# Substitutions in a minibinder against a DUF1697 domain protein

A glutamine, with a long side chain ending in an amide that can both donate and accept hydrogen bonds, sits in a loop of the DUF1697 domain-containing protein from Chitinophagaceae. That loop and its neighbours formed the site for a helical minibinder of 65 residues. Nothing was measured in the laboratory: the structures were predicted, and each effect was judged from the same model's score for the interface.

Target sequence: MGNYIAFHRAINVSGSKIIKMEHLRTMFADMGFKNVASYIQTGNVYFETKATDTDKLAKKIESHLEKELGFEVETFVYTVEELAQVIKKDPFKKIEDDGNAVIYIGFLQSEPEKELVEKLYTYNSDVDTFKVLGKVLYILRYRDKGKSIMTPGFIEKKLKMKCTTRNRKTIHKLLDLYGQ

Starting binder: NKYKLIIENVLEYLKETGDKKLYKLLKKEYDLIKDSKDDKKYSKMIKEIKKIVKKDDDLWQIVKV

Predicted starting complex, target first:
Amino acid sequence: MGNYIAFHRAINVSGSKIIKMEHLRTMFADMGFKNVASYIQTGNVYFETKATDTDKLAKKIESHLEKELGFEVETFVYTVEELAQVIKKDPFKKIEDDGNAVIYIGFLQSEPEKELVEKLYTYNSDVDTFKVLGKVLYILRYRDKGKSIMTPGFIEKKLKMKCTTRNRKTIHKLLDLYGQ
Amino acid sequence: NKYKLIIENVLEYLKETGDKKLYKLLKKEYDLIKDSKDDKKYSKMIKEIKKIVKKDDDLWQIVKV
Repeated sequence: MGNYIAFHRAINVSGSKIIKMEHLRTMFADMGFKNVASYIQTGNVYFETKATDTDKLAKKIESHLEKELGFEVETFVYTVEELAQVIKKDPFKKIEDDGNAVIYIGFLQSEPEKELVEKLYTYNSDVDTFKVLGKVLYILRYRDKGKSIMTPGFIEKKLKMKCTTRNRKTIHKLLDLYGQ
Repeated sequence: NKYKLIIENVLEYLKETGDKKLYKLLKKEYDLIKDSKDDKKYSKMIKEIKKIVKKDDDLWQIVKV
């Protein structure tokens, strides 16, 4: 039995793609996943399964959700162990989330081309700092330093792929709830 | 009833994240209108919520319509 978390892209945002968390959990259970639980409305779903290929799991979940909901929900699947490594490797881990400094974790569909990452880094400023490690994007934002360039579409246009972001504190909470 | 669902999502979010003061305040207001068929009551409440939650990125994404 493997332990996984699915991250759904752009659900319950701006009155769009509204999904009740109870319904989302039911759809996961209907796929045969065990011990299904969720955390907050951004769509962070813990589940257990014997399957081991996270890319195939993401495609299975996407297909089922699209059939049930009538719209596409891009989905990123990580093992609990992989998420622990995401936090361990965080280049901003010494910076505390204090409401002014906020750290985000972006999940990418794949490791982006080196040239795209280098171009993204040209947008680093005293407001936003981007770091890419494999297929994970880390973002440091200082709210008091100006208007952030980090929008849902900006990252995806620069890296030419779908991305979903979470506050780093959400990833910590998920590890507290479902770690071990 | 899109607006009603948005408010319910906000309430569940606040309950899970442990913001007891704001949950209690908004739950009380929601309970007064939750059986209404008048969408204007729900959209009015959403406008009120938007004034309160500007610094919470997750809540802002839920309510910004």

Initially, the binder's first helix lay along the target loops bearing N12, G15, I18, K20, I40 and Q41. Its fourth helix and tail met target V13, S14, Q41, Y104 and R143. Each design was compared with the parent sequence, meaning the best one found up to that point.

## K2->E, L5->Q and D57->L

The predicted effect of K2->E, L5->Q and D57->L was strongly negative. In the first helix, K2 had rested on target G15 and L5 on target I18. In the fourth, D57 had formed a hydrogen bond with target Y104 and a salt bridge with R143, neither of which a leucine side chain can make. The model could not place this design reliably, and the three substitutions could not be separated.

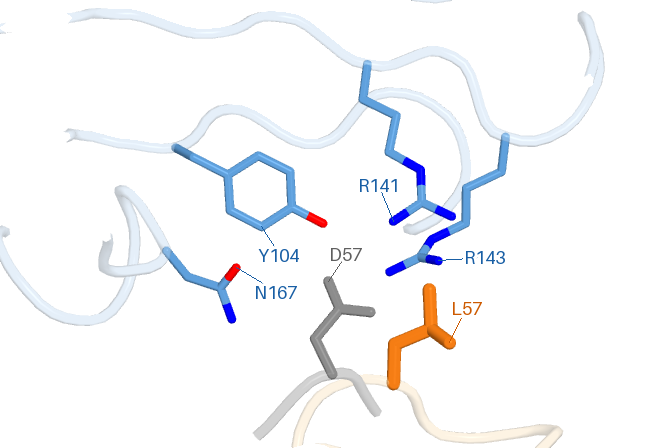
D57->L, laid onto the parent's pose near target Y104, R141, R143 and N167, with the old side chain gray, the new one orange and target residues blue. Dashes in these pictures mark polar contacts in a single prediction; the text counts only contacts that most of the models share.

## Q61->G

With Q61->G, predicted affinity was higher. In the fourth helix, the glutamine had touched target V13 while its backbone hydrogen-bonded to that of target S14. Glycine kept only the backbone bond, and elsewhere binder I6 left target G15 and binder K64 lost its bond to S14. These losses do not explain a gain, although glycine may have let the backbone settle more easily against the loop. This design became the parent sequence.

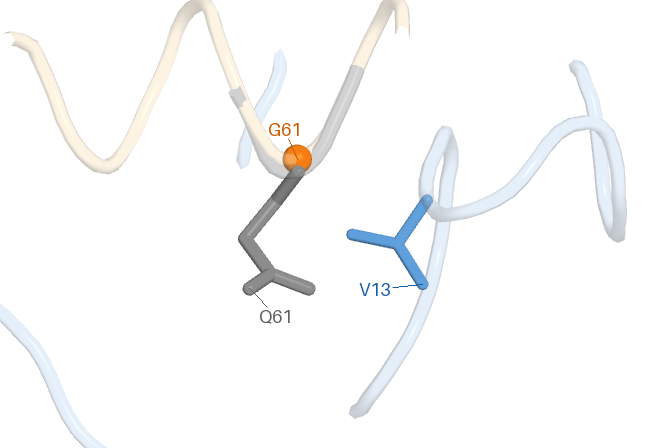
Q61->G beside target V13.

## D39->E

D39->E left predicted affinity essentially unchanged. Neither acid made a lasting target contact from this position in the third helix, so the same charge on a longer side chain probably mattered little. The aspartate stayed.

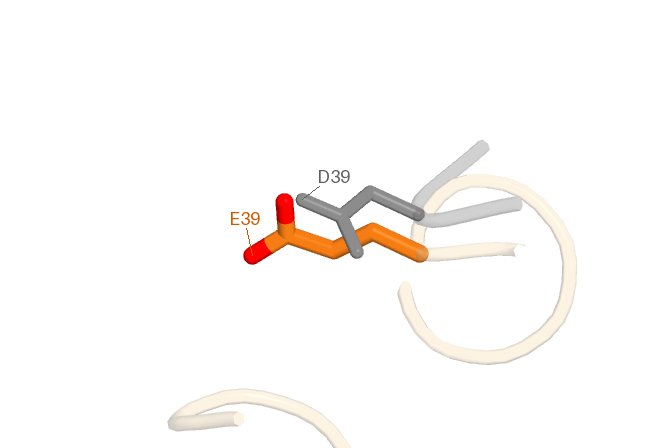
D39->E, with no target residue close enough to be drawn.

## I6->M, N9->G and E12->Q

A design combining I6->M, N9->G and E12->Q was far less likely to bind, by the model. All three lay in the first helix, where I6 had touched target I18, N9 had hydrogen-bonded to target N12 and leaned on Q41, and E12 had hydrogen-bonded to Q41. No dependable pose emerged. Glycine removes a side chain and tends to destabilise helices, making it a plausible but unproven cause.

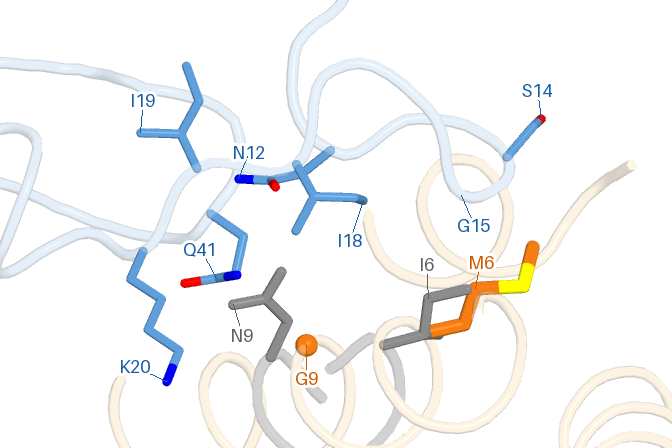
N9->G and I6->M near target N12, G15, I18, K20 and Q41.

## N9->F, K55->G and I62->M

Together, N9->F, K55->G and I62->M were predicted to improve binding greatly. Phenylalanine gave up the hydrogen bond to target N12 but spread against N12, I18, K20 and Q41, suggesting that a broad ring suited the nonpolar parts of these residues. In the loop before the fourth helix, K55 had only grazed target R143, whereas the G55 backbone hydrogen-bonded to it. M62 lay against target Q41, as the isoleucine had.

Binder L5 also gained contact with target K20, while binder E8 lost its salt bridge there and binder I6 left I18. The credit belonged to the group, and all three substitutions were carried forward.

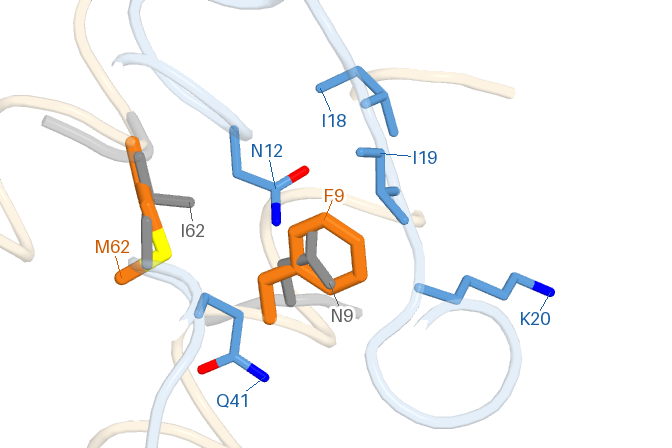
N9->F and I62->M among target N12, I18, I19, K20 and Q41.

## E16->Q

E16->Q was about level with the parent sequence by the score. In the first helix, both side chains touched target I40 and hydrogen-bonded to its backbone, and glutamine also reached Y39. The charge therefore seemed dispensable, but the substitution was not adopted here.

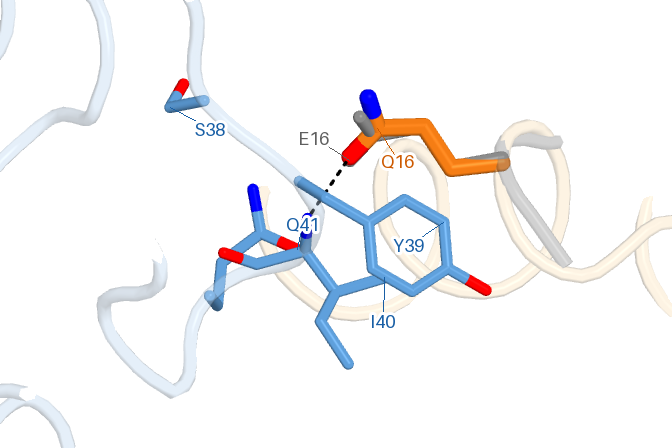
E16->Q beside target S38, Y39, I40 and Q41.

## E29->K

Predicted affinity was much lower with E29->K. Neither residue held a target contact from this position in the second helix. Elsewhere, binder L5 left target K20 and binder K64 regained its backbone bond to S14, changes that hardly explain so large a drop. The charge reversal may have disturbed the lysine-rich binder or been unfavourable near a site with several basic residues.

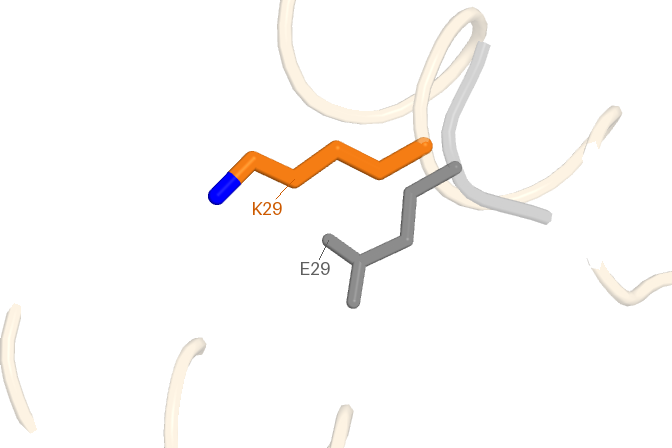
E29->K, with no target residue near enough to be shown.

## E16->Q, E48->D, D56->N and W60->Y

The design carrying E16->Q, E48->D, D56->N and W60->Y was superior by the score. Q16 again lay on target Y39 and I40 and bonded to the I40 backbone. Positions 48 in the third helix, 56 in the following loop and 60 in the fourth helix had no persistent target contact before or after.

Binder F9 now also touched target I19, and binder E12 settled against Q41. Since E16->Q alone had been neutral, the other substitutions may have helped indirectly by adjusting how the helices sat. All four entered the parent sequence.

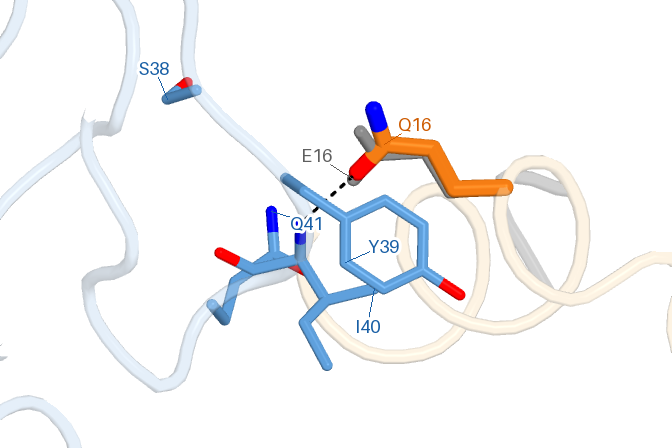
E16->Q, from the combined design, next to target S38, Y39, I40 and Q41.

## G61->K, M62->I and V65->I

G61->K, M62->I and V65->I had a large negative predicted effect. Each new residue kept its predecessor's contact: K61 the backbone bond to target S14, I62 the contact with Q41, and I65 the contact with S14. The losses appeared in the first helix, where F9 left target I19, E12 no longer leaned on Q41, and Y13 lost its backbone hydrogen bond with Q41. Changes at the binder's end thus seemed to reach across the interface.

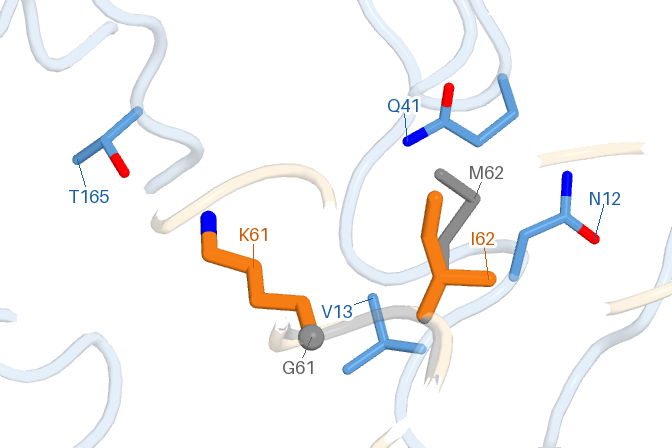
M62->I and G61->K near target N12, V13, Q41 and T165.

## M62->I

By itself, M62->I was predicted to impair binding severely. Methionine had rested against target Q41, whereas isoleucine only brushed N12, S14 and Q41. Binder F9 also lost target I19, and binder V65 lost S14. The starting design had accommodated isoleucine, but in this background the flexible, unbranched methionine apparently fitted much better.

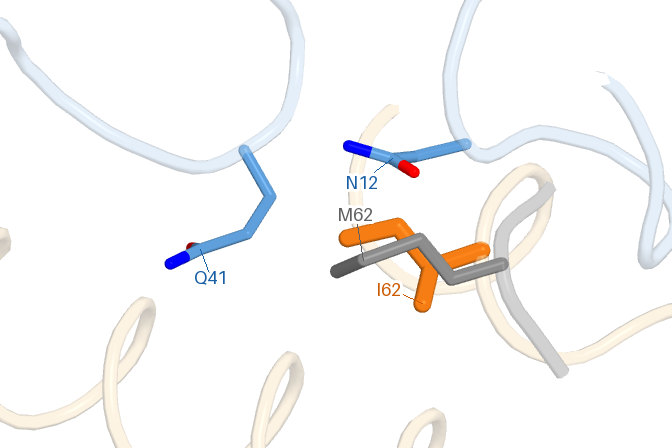
M62->I beside target N12 and Q41.

## F9->L, Q16->E and M62->L

By the model, F9->L, Q16->E and M62->L made the binder less likely to bind. The smaller L9 retained target N12 and Q41 but lost I18, I19 and K20. E16 kept only its bond to the target I40 backbone, and L62 touched N12 as well as Q41.

Binder K2 and I6 picked up target I18, and binder E12 moved against M21. However, E12 and Y13 each lost a contact with Q41, and D57 lost its salt bridge to target R141. The reduced coverage at position 9 may have contributed, though it was not isolated.

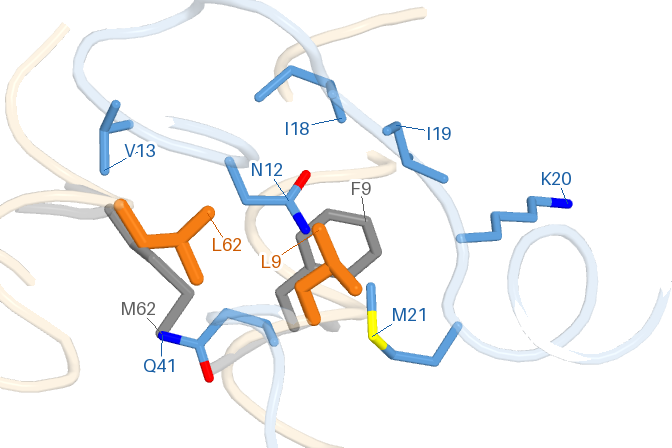
F9->L and M62->L among target N12, V13, I18, K20, M21 and Q41.

## F9->Y, E12->Q and V65->A

The combination of F9->Y, E12->Q and V65->A was far inferior by the score. Tyrosine lay on target N12, I18 and Q41, and it met I19 and K20 through hydrogen bonds to their backbone. Q12 still bonded to target Q41 but no longer leaned on it, and the short A65 scarcely reached S14. The new polar contacts apparently did not compensate for the looser fit.

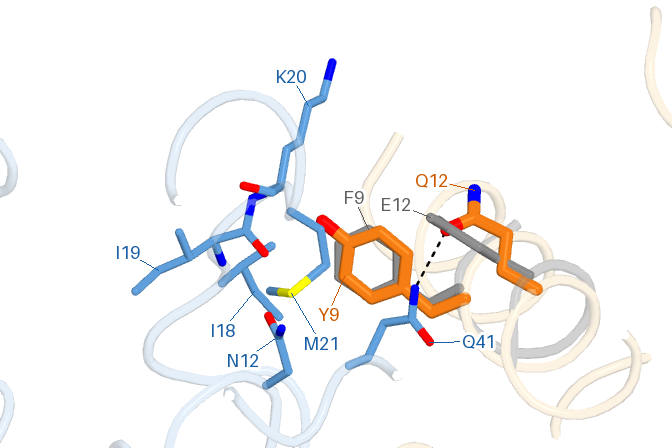
F9->Y and E12->Q near target N12, I18, I19, K20 and Q41.

## M62->A

M62->A lowered predicted affinity sharply. Alanine removed most of the side chain that had lain against target Q41, and the model found no convincing placement for the binder. Together with the isoleucine result, this suggested that the position needed reach as well as hydrophobicity.

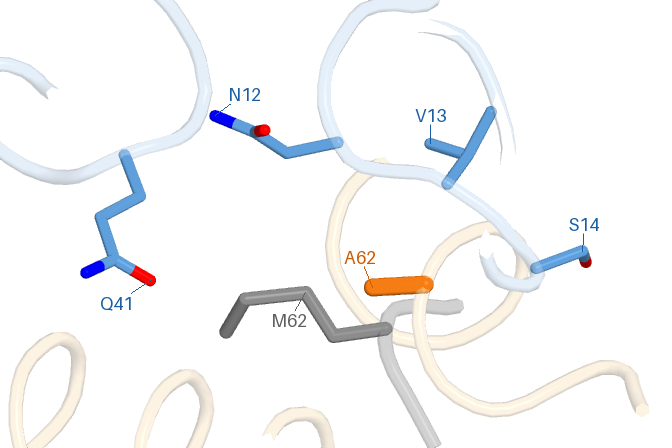
M62->A near target N12, V13, S14 and Q41.

## Y13->M, G55->L and V65->F

Y13->M, G55->L and V65->F were predicted to impair binding greatly. M13 touched target I40, Q41 and T42 but lacked the tyrosine's backbone hydrogen bond with Q41. L55 leaned on and bonded to target R143, which G55 only grazed in the parent sequence, while F65 lost target S14.

The binder shifted, gaining contacts from Q16, K54 and D57 to target Q41, R143 and V102, respectively. Meanwhile binder K2, L5 and F9 lost target G15, K20 and I18, an exchange that appeared unfavourable.

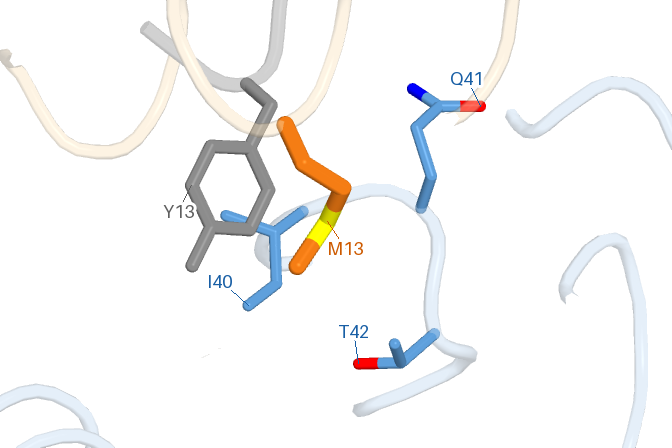
Y13->M beside target I40, Q41 and T42.

## I6->W

For I6->W, the predicted effect was large and negative. Isoleucine had barely reached target G15 from the first helix, and tryptophan held no target contact. Binder Q16 and D58 gained hydrogen bonds to target S38 and Q41, but binder K2, F9 and E12 lost their packing against G15, I19 and Q41, respectively. The bulky ring may have altered the seating of the helix.

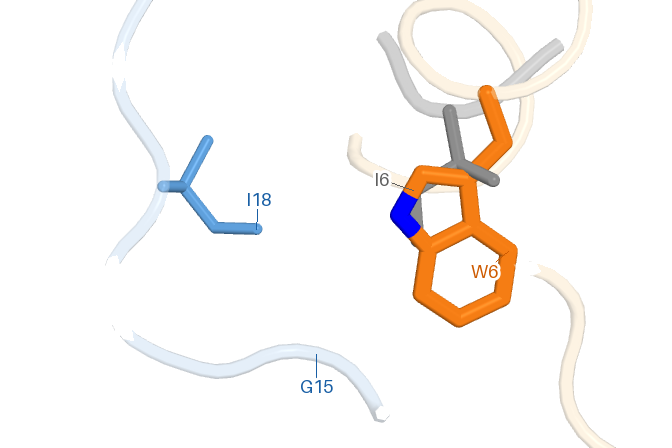
I6->W near target G15 and I18.

## E12->R, Y13->F, D57->N and D58->N

With E12->R, Y13->F, D57->N and D58->N, the design was much less likely to bind, by the model, and had no trustworthy pose. Binder E12 and Y13 had engaged target Q41, D57 had paired with R141 and R143, and D58 had rested on T42. Removing three acids and adding an arginine probably suited this basic surface poorly, although the missing tyrosine hydroxyl could also have mattered.

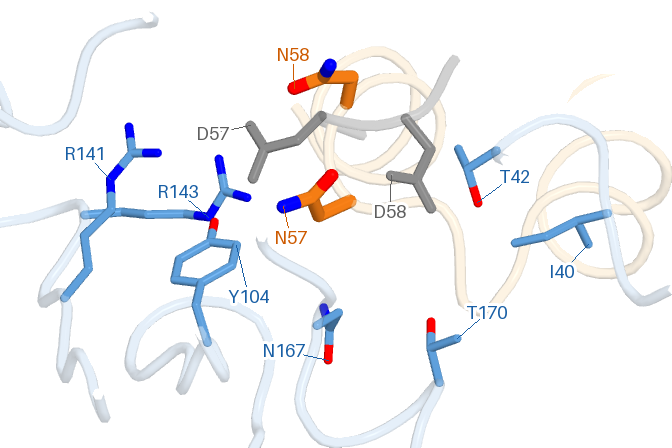
D58->N and D57->N near target I40, T42, Y104, R141 and R143.

## F9->Y

F9->Y alone gave a much lower predicted affinity. Tyrosine kept all the phenylalanine's contacts and added hydrogen bonds to the backbone of target I19 and K20. Binder L5 lost target K20, while binder K64 gained a backbone bond to S14. The contacts did not clearly explain the drop, but burying a hydroxyl may have cost more than its bonds returned.

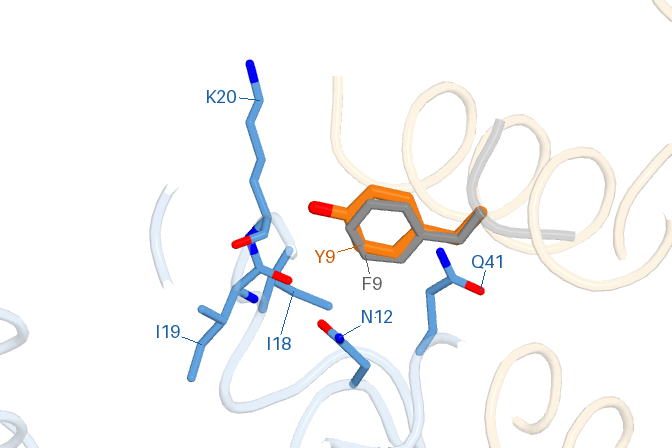
F9->Y among target N12, I18, I19, K20 and Q41.

## D57->L

The single substitution D57->L was far inferior by the score. Leucine still touched target Y104 but gave up the hydrogen bond to it and the salt bridges to R141 and R143, and binder F9 lost target I19. A nonpolar side chain presumably left the two arginines without a compensating charge.

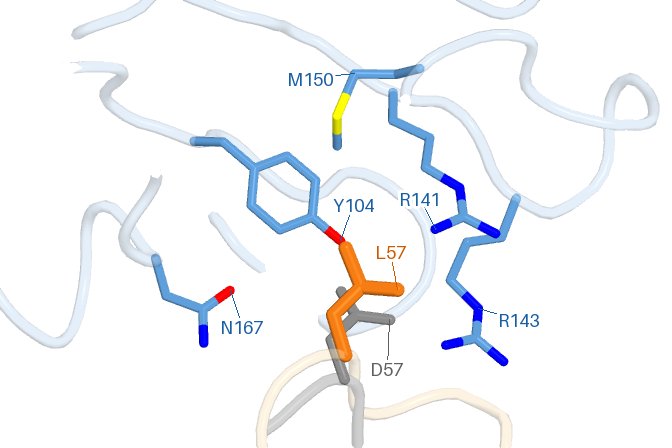
D57->L beside target Y104, R141, R143, M150 and N167.

## The resulting binder and the target's preferences

The best design overall combined N9->F, E16->Q, E48->D, K55->G, D56->N, W60->Y, Q61->G and I62->M. It was far superior to the start by the score, and its interface was predicted with confidence.

Final binder: NKYKLIIEFVLEYLKQTGDKKLYKLLKKEYDLIKDSKDDKKYSKMIKDIKKIVKGNDDLYGMVKV

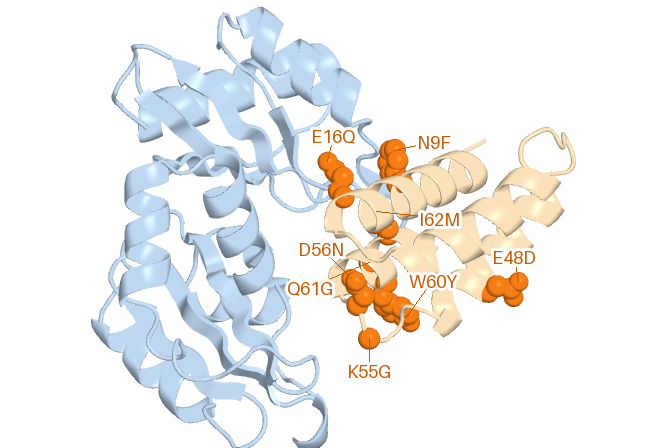
The whole final complex, with the target pale blue, the binder pale orange and the side chains that differ from the start as orange spheres.

The predictions favoured a binder that surrounded target Q41 from two helices. In the first, they favoured phenylalanine at position 9, spanning target N12, I18, I19, K20 and Q41. Binder E12 and Y13 hydrogen-bonded with Q41, though neither was varied alone, and position 16 accepted either glutamate or glutamine against the target I40 backbone. In the fourth helix, the model preferred aspartate at 57 for target Y104, R141 and R143, glycine at 61 beside the S14 backbone, and a long, flexible methionine at 62 against Q41.

The predictions argued against a hydroxyl on the ring at position 9, tryptophan at 6, alanine or isoleucine at 62, leucine at 57, and lysine at 29, even though that position lay outside the interface. Extra hydrogen bonds did not reliably help, and the model favoured close nonpolar packing on the target's loops together with an acid facing its arginines.